The target is subunit A of an archaeal glutamine-hydrolyzing GMP synthase.

Target sequence: MKELDLPILGICLGHQVMALAYGGKVRTGSAGGYAAVEIEIIDEDDILKGLGHKTSVWASHADEVSALPPDFIRLARSRICEIEAMKHKTKPLYGVQWHPEVSHTEKGNELFINFFEVCRGFRKA

Starting nanobody, numbered sequentially along the chain: QVQLVESGGGLVQAEGSLRLSCLVSGDVDDLNDVGWYRQAPGKQREFVARIYMGRYIRYADSVRGRFTISKDNSKKTLYLQMGSLQPEDTAVYYCRLLDYDSYWGQGTQVTVSS

Predicted structure:
Amino acid sequence: MKELDLPILGICLGHQVMALAYGGKVRTGSAGGYAAVEIEIIDEDDILKGLGHKTSVWASHADEVSALPPDFIRLARSRICEIEAMKHKTKPLYGVQWHPEVSHTEKGNELFINFFEVCRGFRKA
Amino acid sequence: QVQLVESGGGLVQAEGSLRLSCLVSGDVDDLNDVGWYRQAPGKQREFVARIYMGRYIRYADSVRGRFTISKDNSKKTLYLQMGSLQPEDTAVYYCRLLDYDSYWGQGTQVTVSS
């Protein structure tokens, strides 16, 4: 939905589809299968507020975003995936590669709460 | 490579004003996610003001109404106009650009005497 200015959060496949839709690239990841992965949080504000500088998630994907789309900012990375999270520079479009709803409720809930706050801000515009 | 250089710090009397500048150089077009942070001696670095999504502005409660963040995309410069300065505003002020990575300046000292 490139023409709508509505808040969107893409999770896992949605993150990858968003990257492709905006001119990024997706490839088969080098670390297939399932593993606990440490994620480095580059922007400890915005939708990743409260996750700290580093957090652990369960990696369960075969593909990964391999090139950041134009006009996007990287928000997180890991040893196995350079673009674990991203956002558009001027639109409320966010993507995360991991599953915040299944990693664990406390930290996953924090991300969803933060995104809800983004939604509130845009409904007022 | 992306570099940020702050300037405009110095010694000022309480209730005075200062204007900080942050010149961004390198492969960056517009300043879409930029901000100011500060660190007082013995304290952790704290948020001061941020422009995000190219236009939205957020301030820390402690500076709202006294500080104004602005930018000039054509000059690749971020500004912080600081008014009604108090001794507790004494700190090293850092600018930050968020792009592929997080980029920080070296900081500029602001000292407010009573």

All structures and outcomes here are computed predictions, and none has been checked by experiment.

## Variant 1

Does L98M+D99N+Y100W improve predicted affinity over the baseline, here the starting nanobody?

No, predicted affinity drops sharply. In the baseline, binder Leu98 rests against target Asp43 and Ile73. Binder Asp99 forms a salt bridge with target Lys89 and a backbone hydrogen bond with Arg74, while binder Tyr100 lies against target Leu68 and hydrogen-bonds to Arg74. The variant has no reliable placement on the target, and no single mutation can be blamed.

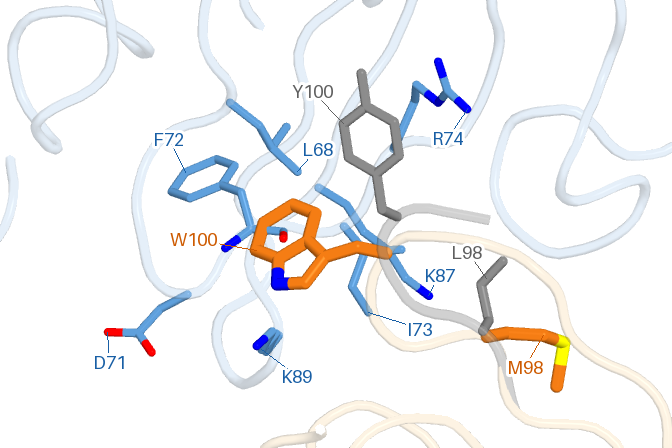
Y100W and L98M are overlaid on the baseline pose near target Leu68, Ile73 and Arg74, with old side chains gray, new ones orange and target residues blue. These views use one predicted model apiece and draw its polar contacts as dashes; only those that persist from model to model count as bonds in the text.

## Variant 2

If the binder carried R50A+L98I+Y100M, would its predicted binding get stronger?

No, it would be expected to weaken greatly. Alanine cannot keep binder Arg50's salt bridges to target Asp43 and Asp45, and methionine lacks the ring and hydroxyl of binder Tyr100. Either loss, or the altered branching at position 98, may explain why no convincing complex emerges.

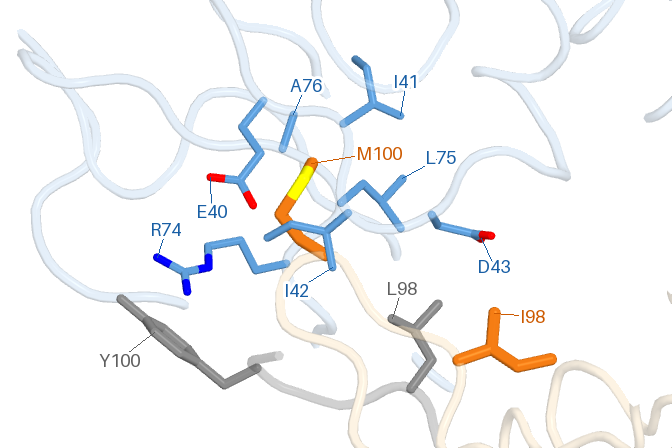
Y100M and L98I are overlaid on the baseline pose near target Ile42, Asp43 and Arg74.

## Variant 3

For predicted binding, is L98Q an upgrade or a downgrade?

A large downgrade. This mutation alone leaves the binding position uncertain. Glutamine puts a polar amide where binder Leu98 meets target Asp43 and Ile73, suggesting that leucine's shape or nonpolar surface matters here.

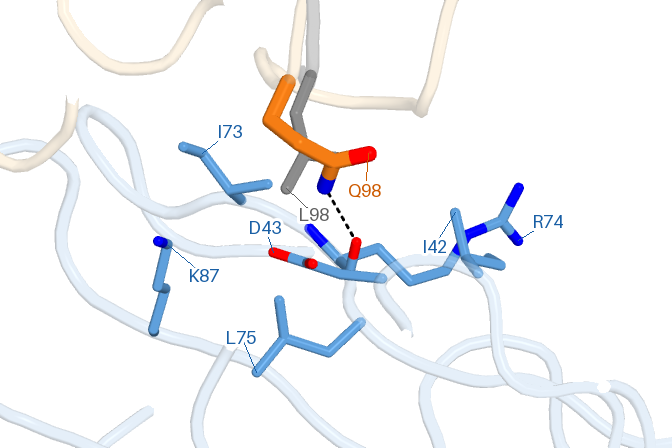
L98Q is shown with target Asp43, Ile73 and Arg74.

## Variant 4

Would dropping L98R from the panel mean missing a better predicted binder?

No, predicted binding declines steeply. Arginine might seem a natural partner for target Asp43, yet the variant finds no dependable fit. Its long, charged side chain probably suits the space beside target Ile73 less well than compact leucine.

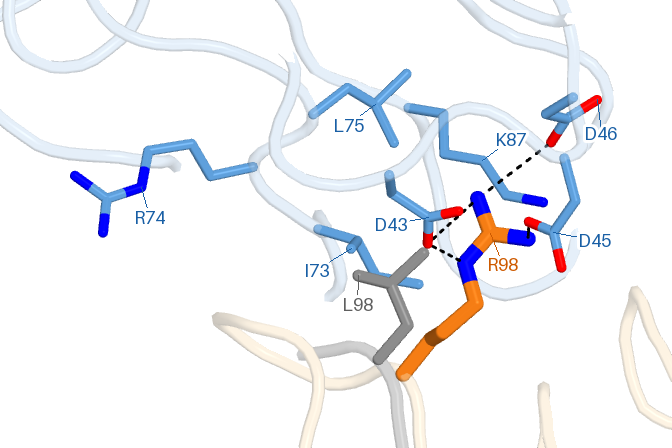
L98R is shown with target Asp43, Ile73 and Lys87.

## Variant 5

Good or bad for predicted binding: D33Y+R55T+D101Q?

Very bad. In the baseline, binder Asp33 and Asp101 pair with target Lys87 and Arg74, respectively, and binder Arg55 hydrogen-bonds to the backbone of target Thr90. The variant removes these charges together and cannot be placed reliably, so the cost of each is unknown.

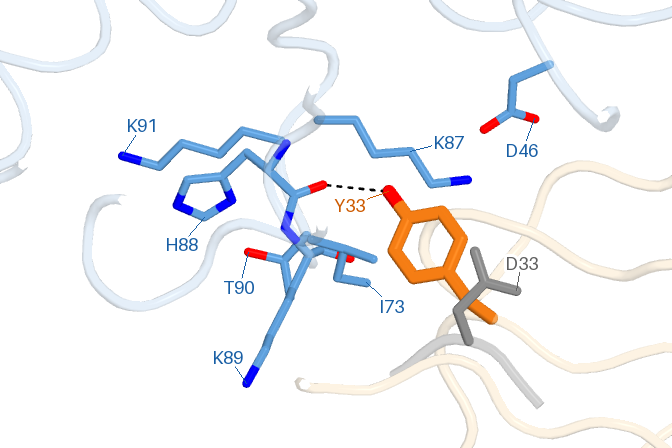
D33Y is shown with target Asp46, Ile73 and Lys87.

## Variant 6

What does D33S+M53L+D99Q do to predicted affinity?

It lowers it greatly. Neutral replacements for binder Asp33 and Asp99 cannot form their salt bridges to target Lys87 and Lys89. Branched leucine also replaces flexible binder Met53, which nestles against target Thr90, Lys91, Pro92 and Phe122. Any of these changes could account for the lack of a clear binding mode.

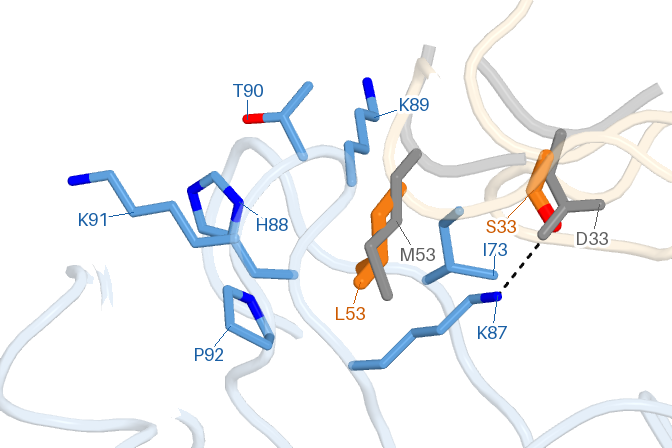
M53L and D33S are shown with target Lys87, Thr90, Lys91 and Pro92.

## Variant 7

Does R50L+L98F+Y100L improve the binder's predicted affinity?

No, it falls far below the baseline, with no trustworthy pose. Leucine cannot reproduce binder Arg50's salt bridges or Tyr100's aromatic surface, and phenylalanine adds bulk beside target Asp43 and Ile73. This nonpolar combination seems poorly matched to such a charged surface.

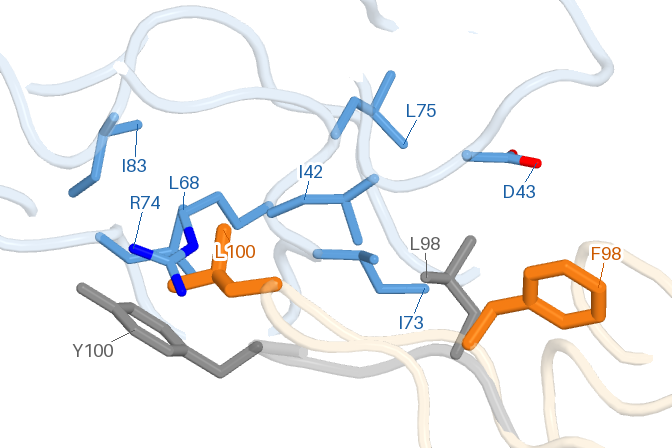
Y100L and L98F are overlaid on the baseline pose near target Asp43, Leu68, Ile73 and Arg74.

## Variant 8

If the binder carried N32Q+D101I+S102M, would its modelled binding get stronger?

No, it would be predicted to weaken markedly. Binder Asn32 leans on target Lys89, binder Asp101 pairs with target Arg74, and binder Ser102 only grazes target Ile42. Losing the salt bridge is a plausible cause, but it is not isolated, and the variant's contacts are too uncertain to read.

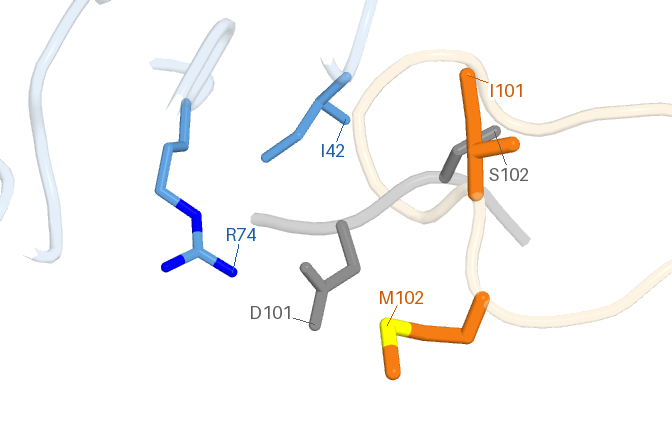
D101I and S102M are overlaid on the baseline pose near target Ile42 and Arg74.

## Variant 9

Is G54A an upgrade or a downgrade for predicted binding?

Neither; it is a sideways move. Binder Gly54 brushes target Lys89, and alanine adds only a glancing contact with Thr90. Binder Asp99 loses its salt bridge to target Lys89, suggesting that this pairing is dispensable. The starting nanobody remains the baseline.

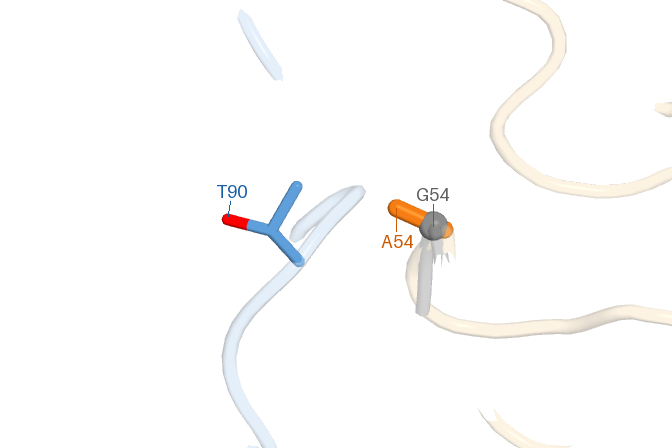
G54A is shown beside target Thr90.

## Variant 10

Would leaving out N32Y+R50E+G54R mean missing a better predicted binder?

No, computed binding is much weaker, and no credible complex forms. R50E puts a negative charge where binder Arg50 pairs with target Asp43 and Asp45, so repulsion is a reasonable suspect. However, binder positions 32 and 54 also gain bulk near target Lys89, and the effects cannot be separated.

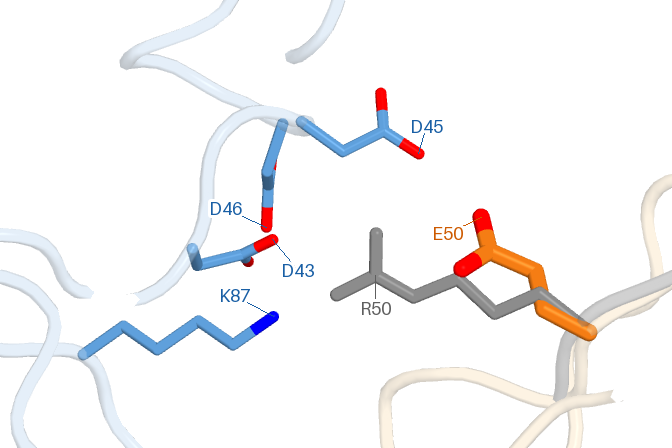
R50E is overlaid on the baseline pose near target Asp43, Asp45, Asp46 and Lys87.

## Variant 11

Good or bad for predicted binding: R50V+Y100H+D101M?

Bad, by a wide margin. The binder loses the charges that pair with target Asp43, Asp45 and Arg74, and a smaller ring replaces its Tyr100 beside target Leu68. These losses may together explain why its placement becomes unreliable.

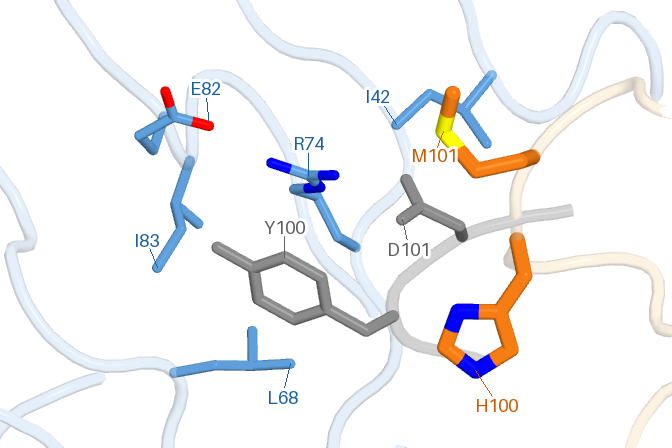
Y100H and D101M are overlaid on the baseline pose near target Leu68, Arg74 and Ile83.

## Variant 12

What does M53G do to predicted affinity?

It lowers it sharply, leaving no well-defined pose. Glycine removes the whole side chain that binder Met53 lays against target Thr90, Lys91, Pro92 and Phe122. Filling this space appears important, although extra loop flexibility could also contribute.

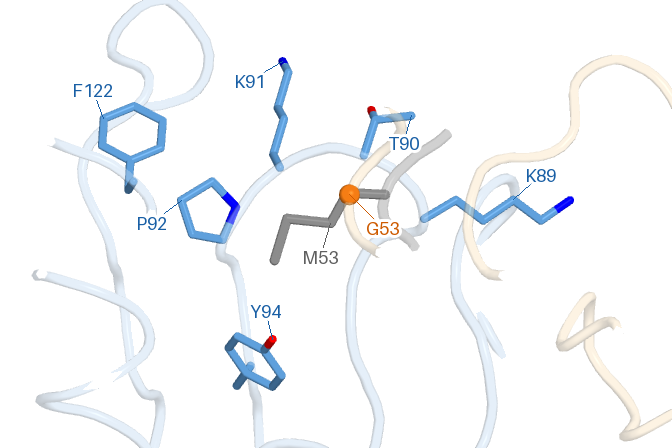
M53G is shown with target Thr90, Lys91, Pro92 and Phe122.

## Variant 13

Does N32Y+Y56I+I57P improve predicted affinity?

Yes, predicted affinity improves, and this variant becomes the baseline. Binder Tyr32 spreads across target Lys89 and Thr90, where asparagine reaches only Lys89. Binder Ile56 gives up tyrosine's contact with target Phe122, and position 57 has no lasting contact before or after.

Elsewhere, binder Tyr37 gains a hydrogen bond to target Asp45, while binder Arg58 and Asp99 lose their salt bridges to target Asp45 and Lys89. The broader ring may help, as may stiffening by proline, but neither is tested alone.

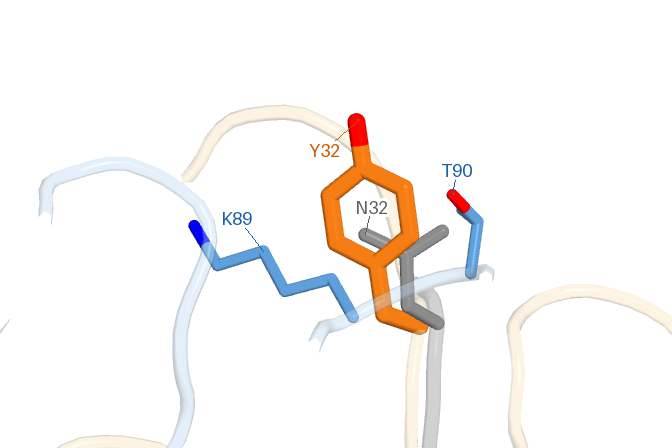
N32Y is shown with target Lys89 and Thr90.

## Variant 14

If this baseline carried M53H, would its predicted binding get stronger?

Yes, it would be expected to strengthen, and M53H is carried forward. Binder Met53 rests on target Thr90, Lys91 and Pro92. Histidine instead sits among target Lys87, Lys89, Thr90, Tyr94 and Phe122, hydrogen-bonding to Tyr94 and the backbones of His88, Lys89 and Lys91. Its ring probably fills the space while satisfying polar groups that methionine cannot.

Other contacts shift too. Binder Arg50 gains a salt bridge to target Asp46, binder Ile56 reaches target Phe122, and binder Asp33 takes over from Leu98 against target Ile73.

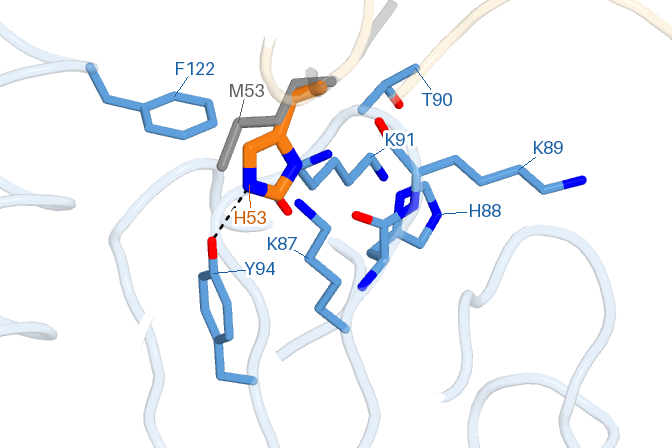
M53H is shown with target His88, Lys89, Lys91, Tyr94 and Phe122.

## Variant 15

For predicted binding, is R50N+R55M+R96Y an upgrade or a downgrade?

A severe downgrade, so the baseline stands. Binder Arg50 pairs with target Asp43 and Asp46, while binder Arg96 pairs with target Glu44 and Asp45 and hydrogen-bonds to the backbone of Ile42. Binder Arg55 has no stable contact in this baseline. The variant cannot be positioned with confidence, plausibly because the acidic loop loses its positive partners.

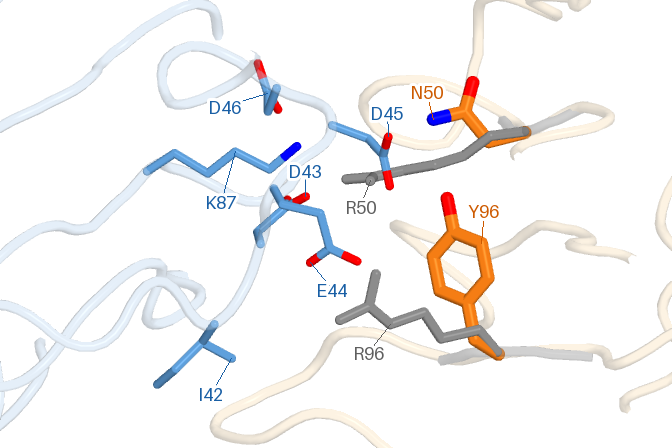
R50N and R96Y are overlaid on the baseline pose near target Asp43, Glu44, Asp45 and Asp46.

## Variant 16

Would dropping D29F from the panel mean missing a better predicted binder?

Yes, it is predicted to bind better and is kept. Neither aspartate nor phenylalanine at binder position 29 touches the target consistently. Binder Arg55 gains contact with target Phe122, and binder Leu98 loses contact with target Ile42. These shifts do not clearly explain the gain.

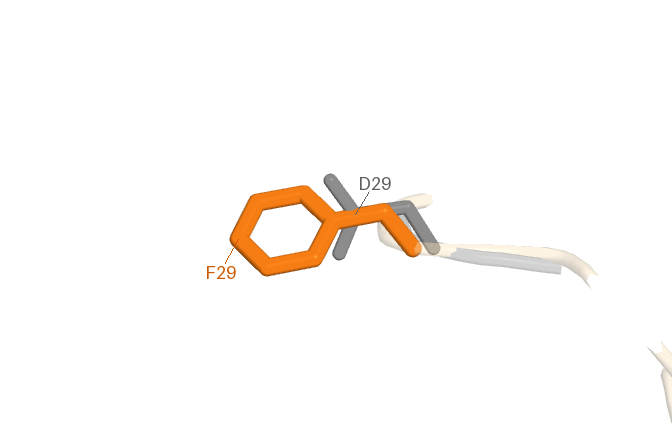
D29F is shown with no target residue close enough to draw.

## What this target wants

The best design carries D29F+N32Y+M53H+Y56I+I57P and is predicted to bind far better than the start, with a confidently modelled interface.

Final sequence: QVQLVESGGGLVQAEGSLRLSCLVSGDVFDLYDVGWYRQAPGKQREFVARIYHGRIPRYADSVRGRFTISKDNSKKTLYLQMGSLQPEDTAVYYCRLLDYDSYWGQGTQVTVSS

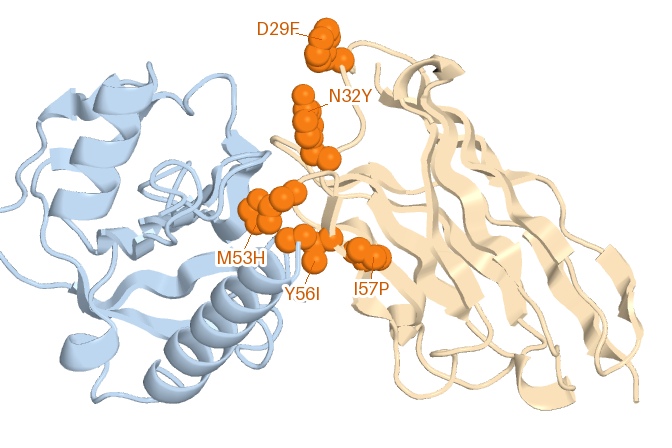
The final complex is shown with the target pale blue, the binder pale orange and the mutated side chains as orange spheres.

The predictions favor matched charges. Binder Arg50 and Arg96 face the target's acidic loop from Asp43 to Asp46, while binder Asp33 and Asp101 meet target Lys87 and Arg74. Binder Tyr100 adds an aromatic surface against target Leu68, Arg74 and Ile83. These binder residues are only mutated in combinations, so their individual importance is inferred. Binder Asp99 pairs with target Lys89 again in the final design, though that bridge appears optional.

Single mutations give firmer support for leucine at binder position 98 and for histidine, a compact hydrogen-bonding ring, at 53. Phenylalanine is favored at 29 for unclear reasons, and Tyr32, Ile56 and Pro57 are supported only as a group.

The predictions argue against glutamine or arginine at 98, removing the side chain at 53, and combinations that strip or reverse the charges facing the target's acidic loop, Arg74 or Lys87.